Design review: a minibinder for a bacterial DUF4398 domain-containing protein

An aspartate on the target, a bacterial DUF4398 domain-containing protein, hydrogen-bonds to the very beginning of the starting binder's first helix. It sits within a long helical stretch of leucines, valines and alanines bordered by charged residues, and the binder's second helix runs along that surface. Every structure and binding outcome described here is computed rather than measured.

Target sequence: MYRYISGIVVLSMLWSGTALGAGVSRETAERIRQLGDIAATMAKGKSAEYAKDLLDVAQATITAAQAAITAGNEKEALQKAELADLQLKVADAKGAEKDLSEQVAVRRSELKKLEAQLERYRQGEEN

Starting binder: LIQKIVEKLKKTFRAQIKVKIIENSGGGSSPPKKIEEKLEILKAEIEFFEKLAIFVKKFIEEFEKKLIKRFGFPFNQ

In silico complex, binder last:
Amino acid sequence: MYRYISGIVVLSMLWSGTALGAGVSRETAERIRQLGDIAATMAKGKSAEYAKDLLDVAQATITAAQAAITAGNEKEALQKAELADLQLKVADAKGAEKDLSEQVAVRRSELKKLEAQLERYRQGEEN
Amino acid sequence: LIQKIVEKLKKTFRAQIKVKIIENSGGGSSPPKKIEEKLEILKAEIEFFEKLAIFVKKFIEEFEKKLIKRFGFPFNQ
Repeated sequence: MYRYISGIVVLSMLWSGTALGAGVSRETAERIRQLGDIAATMAKGKSAEYAKDLLDVAQATITAAQAAITAGNEKEALQKAELADLQLKVADAKGAEKDLSEQVAVRRSELKKLEAQLERYRQGEEN
Repeated sequence: LIQKIVEKLKKTFRAQIKVKIIENSGGGSSPPKKIEEKLEILKAEIEFFEKLAIFVKKFIEEFEKKLIKRFGFPFNQ
């Protein structure tokens, strides 16, 4: 008699834990899912070119956060999520900084060409 | 993120430059005056992009400080 009741209670606990990863809140799991989506989007952008090492590390950190969800360790999942968030923010900003620096370099090259054209024109005009 | 903010600021700046180009092209210009107008636009673009890069670099520094303070390392130093 009592063994069947214990079986039902264990199933109920497993069902509640298994549905969302035992001991991890829905909000934490959703945040980690969102971080994964952000990382996947950044892998297609400038950050993949200019901050690949950091983006790869952030993706590994997200994988570790997902493992913490499976293990039911909300504290570790939250810590890994915060780390991944900062890593992604740095990677995103590094991609933006490098893109801006390249656009400056291109325009400085164009500027030098136009300055040379203007000087040649003015030297010819003063003949 | 930061790239979205940067793109929005670029669009605002490009709109301002287009207004200046329309004002200047309303009068016929000699070749050296056309070159001088292009130089002025390029200088403005360079200054704008350099200031924006400095802003983004400061943002990188602030987030890297948070990484070190909270997690005790620059990752893959």

The binder has 77 residues, so any higher residue number belongs to the target, and lower-numbered target residues are identified as such. Each round makes one or more swaps in the parent, the best binder so far, and is compared with it.

1. My guess from the prediction is that Q77N leaves binding unchanged. Gln77, at the end of the binder's terminal loop, has no stable contact with the target, and the shorter Asn77 only grazes target Lys94. Binder Gln3 gains a backbone hydrogen bond to Asp92, with no evident benefit. The starting design remains the parent.

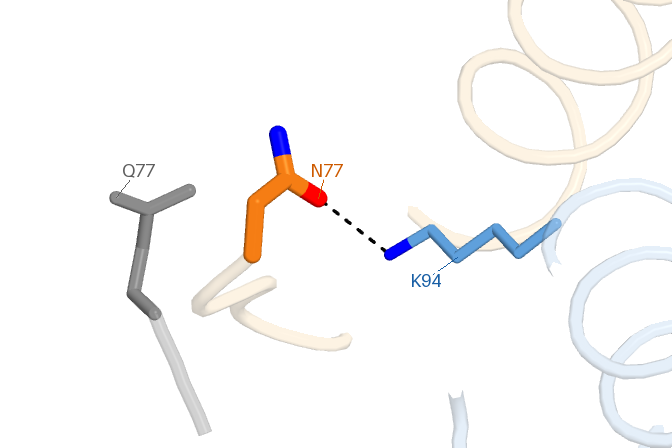
Q77N near target Lys94, with the old binder laid onto the new pose, the old side chain gray, the new one orange and the target residue blue. Only one of the repeated predictions is pictured each time, with dashes for its possible hydrogen bonds; only those that persist from model to model count as bonds in the text.

2. The F59H variant should, by prediction, bind the target more tightly than the parent. Neither Phe59 nor His59, in the binder's second helix, holds a steady contact with the target. Elsewhere, binder Gln3 settles against Asp92 and binder Phe75 against target Leu54, while binder Phe71 leaves Leu86. The benefit may be indirect, since the contacts at position 59 do not explain it. This variant becomes the parent.

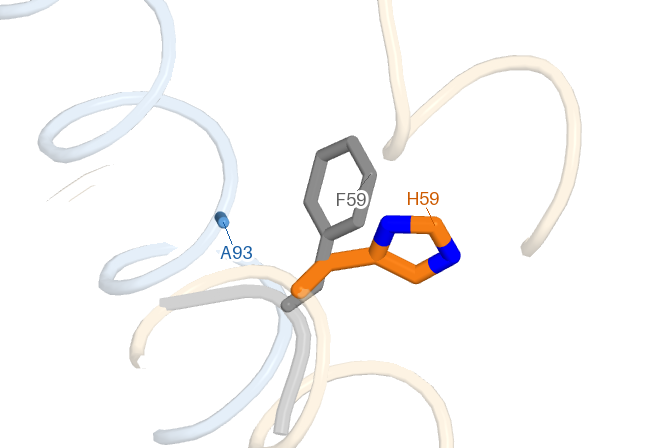
F59H beside target Ala93.

3. Once L39I+E64K+K66E is introduced, the predicted interaction with the target persists essentially unaltered. Binder Ile39 keeps the leucine's contacts with Leu111, Leu114 and Glu115 and adds Leu118. Binder Lys64 still rests on Val90, but the salt bridge to Lys94 gives way to two neighboring positive charges. Position 66 lies against Leu86 with either charge. Extra packing may offset the lost bridge, or neither may matter much. The parent stays.

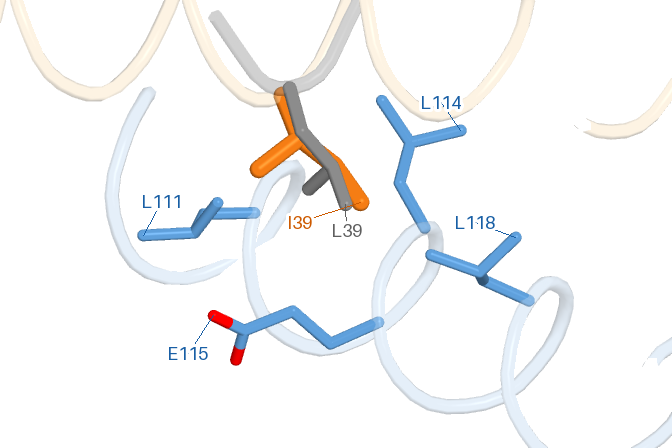
L39I among target Leu111, Leu114, Glu115 and Leu118.

4. The V6L+E50D+F75W variant is assessed against the parent, and its predicted binding is judged equivalent. In the binder's first helix, Val6 packs against Leu100, whereas the larger Leu6 only brushes it and Ala96. Binder Asp50 keeps the salt bridge to Arg108 but, being shorter than glutamate, loses Val104. Binder Trp75 meets target Leu54 as the phenylalanine does. None of these swaps is kept.

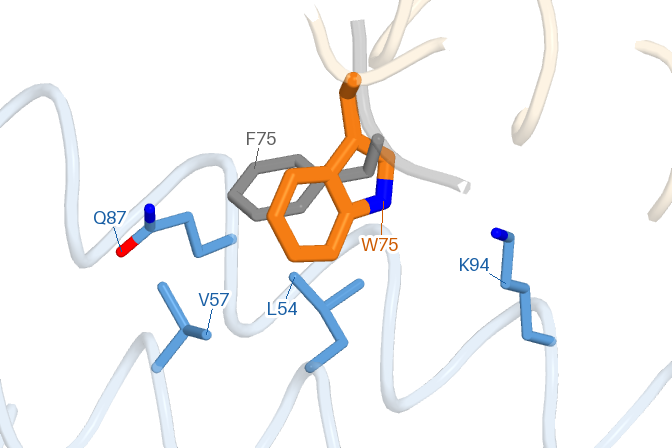
F75W with target Leu54, Val57, Gln87 and Lys94.

5. What K38Q+F49L+F63L does to predicted binding, relative to the parent, is improve it. All three swaps lie in the binder's second helix. Position 38 skims Leu114 before and after, and Leu63 retains the phenylalanine's contacts with Lys89 and Val90. Binder Phe49 spans Leu100, Gln103 and Arg107, while Leu49 keeps only Gln103. Binder Lys10 gains a hydrogen bond to Gln103, although binder Gln3 loses side-chain hydrogen bonds to target Ser47 and Asp92. Smaller side chains may let the helices fit together more comfortably, but no single swap can be credited. This variant, which retains F59H, becomes the parent.

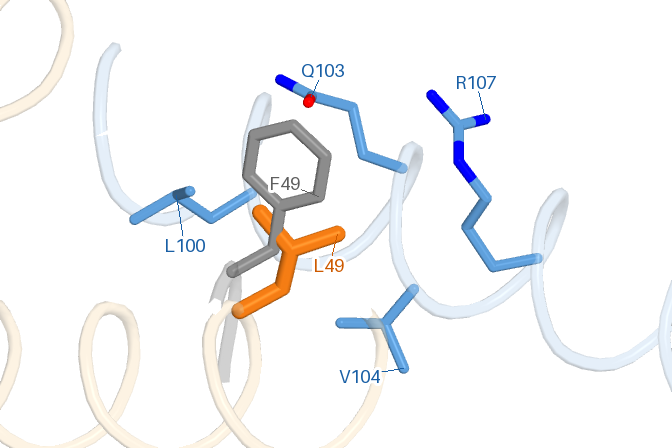
F49L with target Leu100, Gln103, Val104 and Arg107.

6. My expectation is that H59Y leaves binding unchanged. Binder His59 just reaches Ala93 in this parent, and the larger tyrosine ring packs against it properly. An alanine offers little surface to bury, which may be why the closer contact brings no clear gain. The parent keeps histidine.

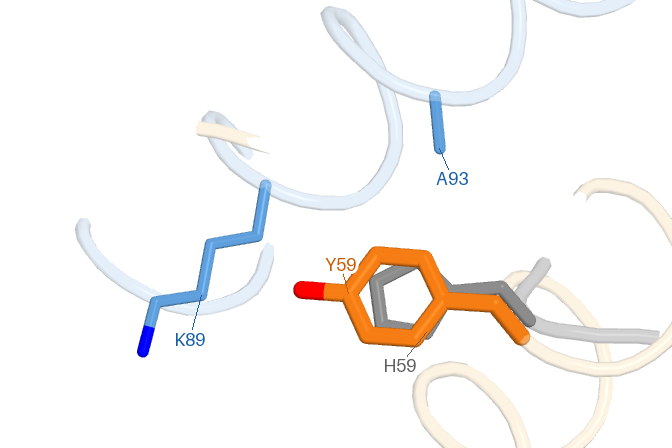
H59Y beside target Lys89 and Ala93.

7. The L39I variant should, as modelled, bind the target about as well as the parent. Binder Leu39 here touches Leu114 and Glu115, and isoleucine extends that patch to Leu111 and Leu118. Both side chains are nonpolar and equal in size, so either seems adequate for this leucine-rich stretch of the target. The swap is not carried forward.

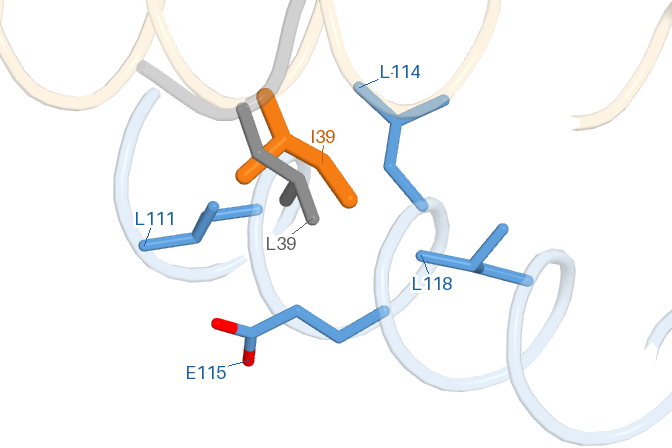
L39I facing target Leu111, Leu114, Glu115 and Leu118.

8. Once L39I+H59Y+F75V is introduced, the computed interaction stays about as strong as the parent's. Binder Ile39 again broadens its leucine contacts, and Tyr59 again leans on Ala93. In the binder's terminal loop, Val75 reaches target Leu54, where this parent's Phe75 has no lasting partner. Even together, these additions do not appear to supply anything the interface lacks. The parent is retained.

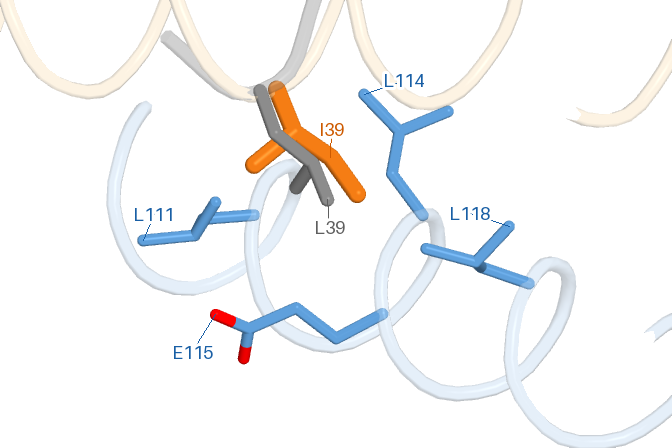
L39I and the surrounding target residues Leu111, Leu114, Glu115 and Leu118.

9. The Q3E+L42K+F55A variant is compared with the parent, and its predicted binding is judged worse. Binder Gln3 makes a backbone hydrogen bond to Asp92 and touches Ala96; Glu3 loses both and brings a negative charge close to the aspartate. Binder Leu1 also leaves Asp92. Binder Lys42 keeps the leucine's packing against Arg107, Glu110 and Leu111, forming a salt bridge with the glutamate while sitting near the positive arginine. Position 55 has no stable contact in either form. Repulsion at Asp92 is a plausible cause, though this round does not isolate it. All three swaps are dropped.

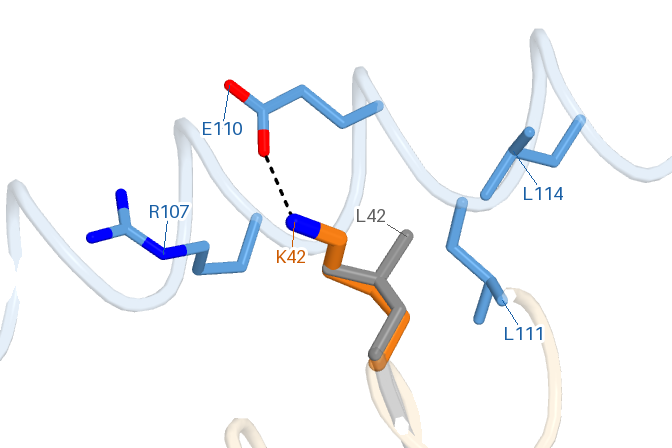
L42K with target Arg107, Glu110, Leu111 and Leu114.

10. What K66E does to predicted binding is essentially nothing. Both lysine and glutamate at binder position 66 lie against target Leu86. The contact probably uses the carbon stem that the two side chains share, leaving the charge at the tip unimportant. The parent keeps lysine.

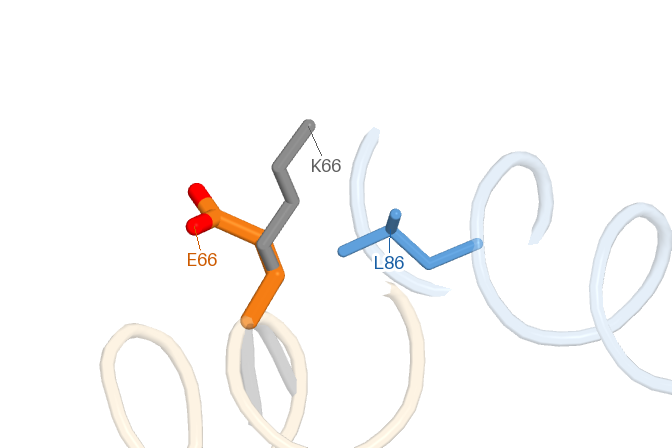
K66E beside target Leu86.

11. My reading of the prediction is that L42K alone leaves binding unchanged. Binder Lys42 preserves the leucine's contacts with Arg107, Glu110 and Leu111, and its attraction to Glu110 may be balanced by repulsion from Arg107. This suggests that the loss in round 9 comes from Q3E, F55A or the combination. The parent stays.

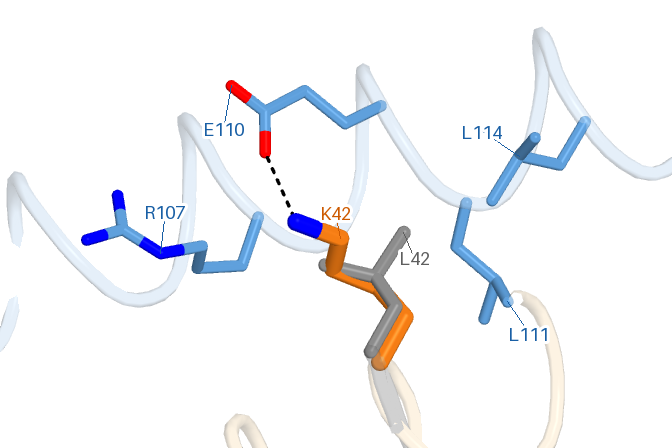
L42K among target Arg107, Glu110, Leu111 and Leu114.

12. The Q3W+P32F+I46Q variant is expected to bind the target as well as the parent. Binder Trp3 keeps the backbone hydrogen bond to Asp92 and spreads over target Lys46, Ser47, Tyr50, Gly95, Ala96 and Asp99. Binder Phe32 adds Leu118 and Arg122 to the proline's contact with Tyr121. Binder Gln46 retains Arg108 and Leu111, but positions 42, 45 and 46 all stop packing against Arg107. Gains at the ends of the interface may cancel a loss in the middle. Nothing is carried forward.

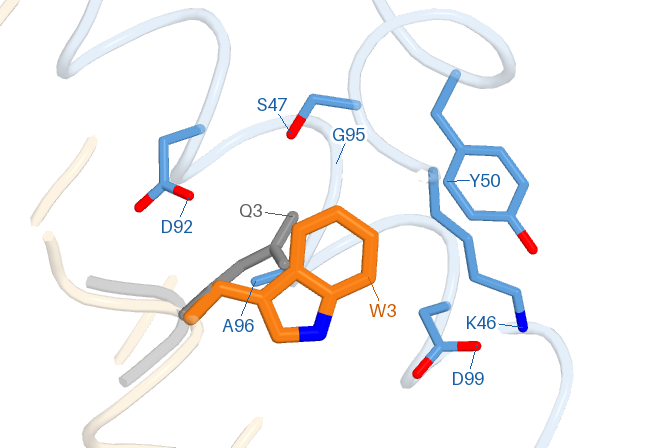
Q3W with target Lys46, Ser47, Tyr50, Asp92, Gly95, Ala96 and Asp99.

13. Once I2F+Q3E+E61K is introduced, the predicted interaction weakens. Binder Phe2 keeps the backbone hydrogen bond to Asp92 and the contact with Ala93, but loses the isoleucine's packing against Asp92. Binder Glu3 retains its backbone bond this time, yet again leaves Ala96 and places an acid beside Asp92. Position 61 has no steady partner with either charge. A second loss involving Q3E strengthens the case for repulsion without proving it. The parent is unchanged.

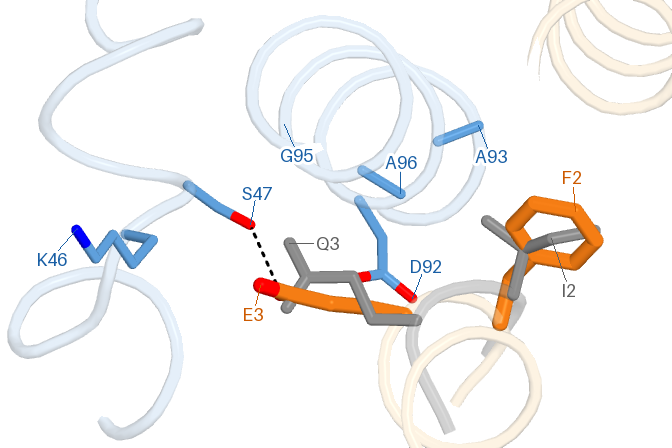
I2F+Q3E with target Lys46, Ser47, Asp92, Ala93, Gly95 and Ala96.

14. Set against the parent, the Q3L+L52V+I60F variant is judged worse in modelled binding. Binder Leu3 preserves the glutamine's contacts and adds target Lys46, while the smaller binder Val52 still meets Leu100. Binder Phe60 keeps Ala93 and Lys94 but trades Glu97 for Val90. Around it, binder Val56 shifts off Ala93, Leu63 loses Val90, and Glu64 loses its salt bridge to Lys94. The ring may be crowding its neighbors, although the other swaps could contribute. The variant is set aside.

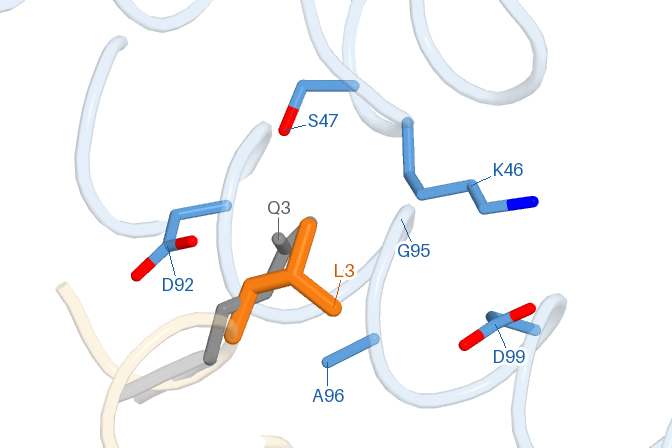
Q3L with target Lys46, Ser47, Asp92, Gly95, Ala96 and Asp99.

15. What L1R+L52S+I60E does to predicted binding is reduce it. Binder Arg1 gives up the leucine's contact with Asp92 for a salt bridge to Asp85, lying against the similarly charged Lys89, and binder Gln3 loses its backbone bond to Asp92. Binder Ser52 still touches Leu100 but offers much less nonpolar surface. Binder Glu60 forms a salt bridge with Lys94 and loses Glu97. The new charge pairs apparently fail to make up for three lost hydrophobic side chains, whose separate contributions are unknown. The parent stands.

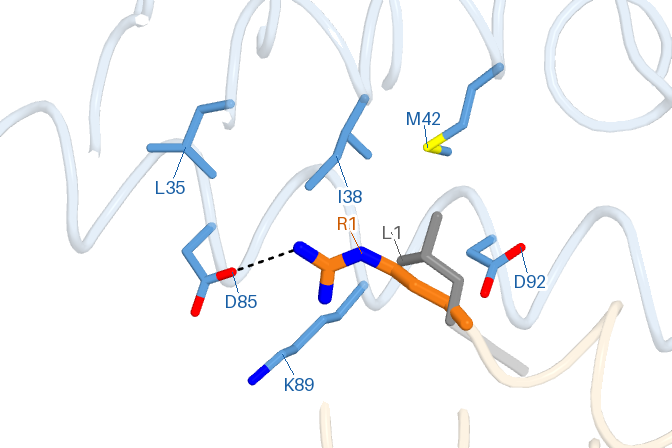
L1R with target Leu35, Ile38, Met42, Asp85, Lys89 and Asp92.

16. My expectation is that Q3W+V56W+K57H weakens binding. Unlike in round 12, binder Trp3 only grazes target Lys46 and Asp92, losing the backbone bond, and binder Leu1 comes off Asp92. Binder Val56 sits against Ala93 and Glu97, whereas Trp56 merely skims them and Leu100. Binder His57 turns the lysine's faint contact with Glu97 into packing and a hydrogen bond. Since Q3W is tolerated in other company, bulk at position 56 is the likelier cause, perhaps by displacing the binder's first residues. These swaps are not kept.

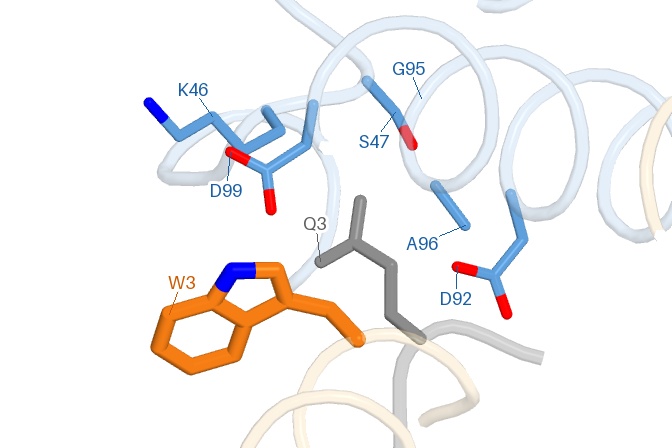
Q3W near target Lys46, Ser47, Asp92, Gly95, Ala96 and Asp99.

The best design overall is the one from round 5, carrying K38Q+F49L+F59H+F63L. It is predicted to bind better than the starting design, and its interface is modelled with confidence.

Final binder: LIQKIVEKLKKTFRAQIKVKIIENSGGGSSPPKKIEEQLEILKAEIEFLEKLAIFVKKHIEELEKKLIKRFGFPFNQ

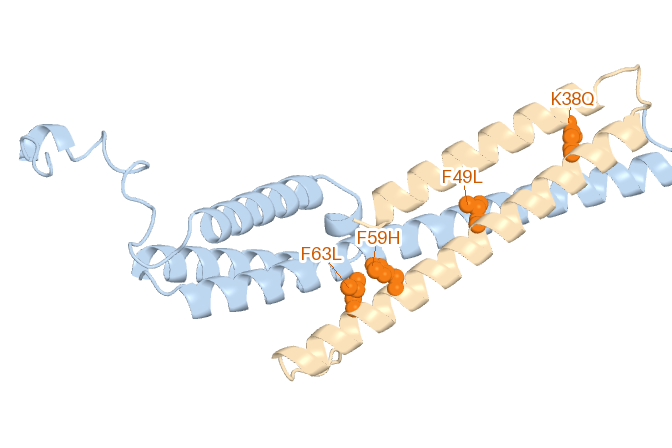
The whole final complex, with the target pale blue, the binder pale orange and the side chains that differ from the start shown as orange spheres.

The predictions favor a long binder helix that presents mostly aliphatic side chains of modest size. Binder Ile35, Leu39, Leu42 and Ile46 cover the target from Arg107 to Leu118. Binder Leu52 and Ala53 meet Leu100, and binder Val56, Ile60, Leu63 and Leu67 follow the surface from Glu97 back to Leu86. Histidine is preferred to phenylalanine at binder position 59, for no clear structural reason, while the leucines at 49 and 63 are supported only as a group with Gln38.

Along the edges, binder Glu36, Glu45, Glu50, Glu64 and Arg70 pair with target Arg122, Arg107, Arg108, Lys94 and Glu82, respectively. There is latitude in charge nearby, since binder position 42 accepts lysine and position 66 accepts either sign. Added packing at 39 or 59 brings no predicted gain.

At target Asp92, the predictions favor keeping binder Leu1 and Ile2 packed and the backbone hydrogen bonds from positions 2 and 3 intact, with a neutral residue such as glutamine at 3. On the evidence of combined swaps, they disfavor an acid at position 3, arginine at 1, large aromatics at 56 or 60, a charge at 60, and a smaller or polar side chain at 52.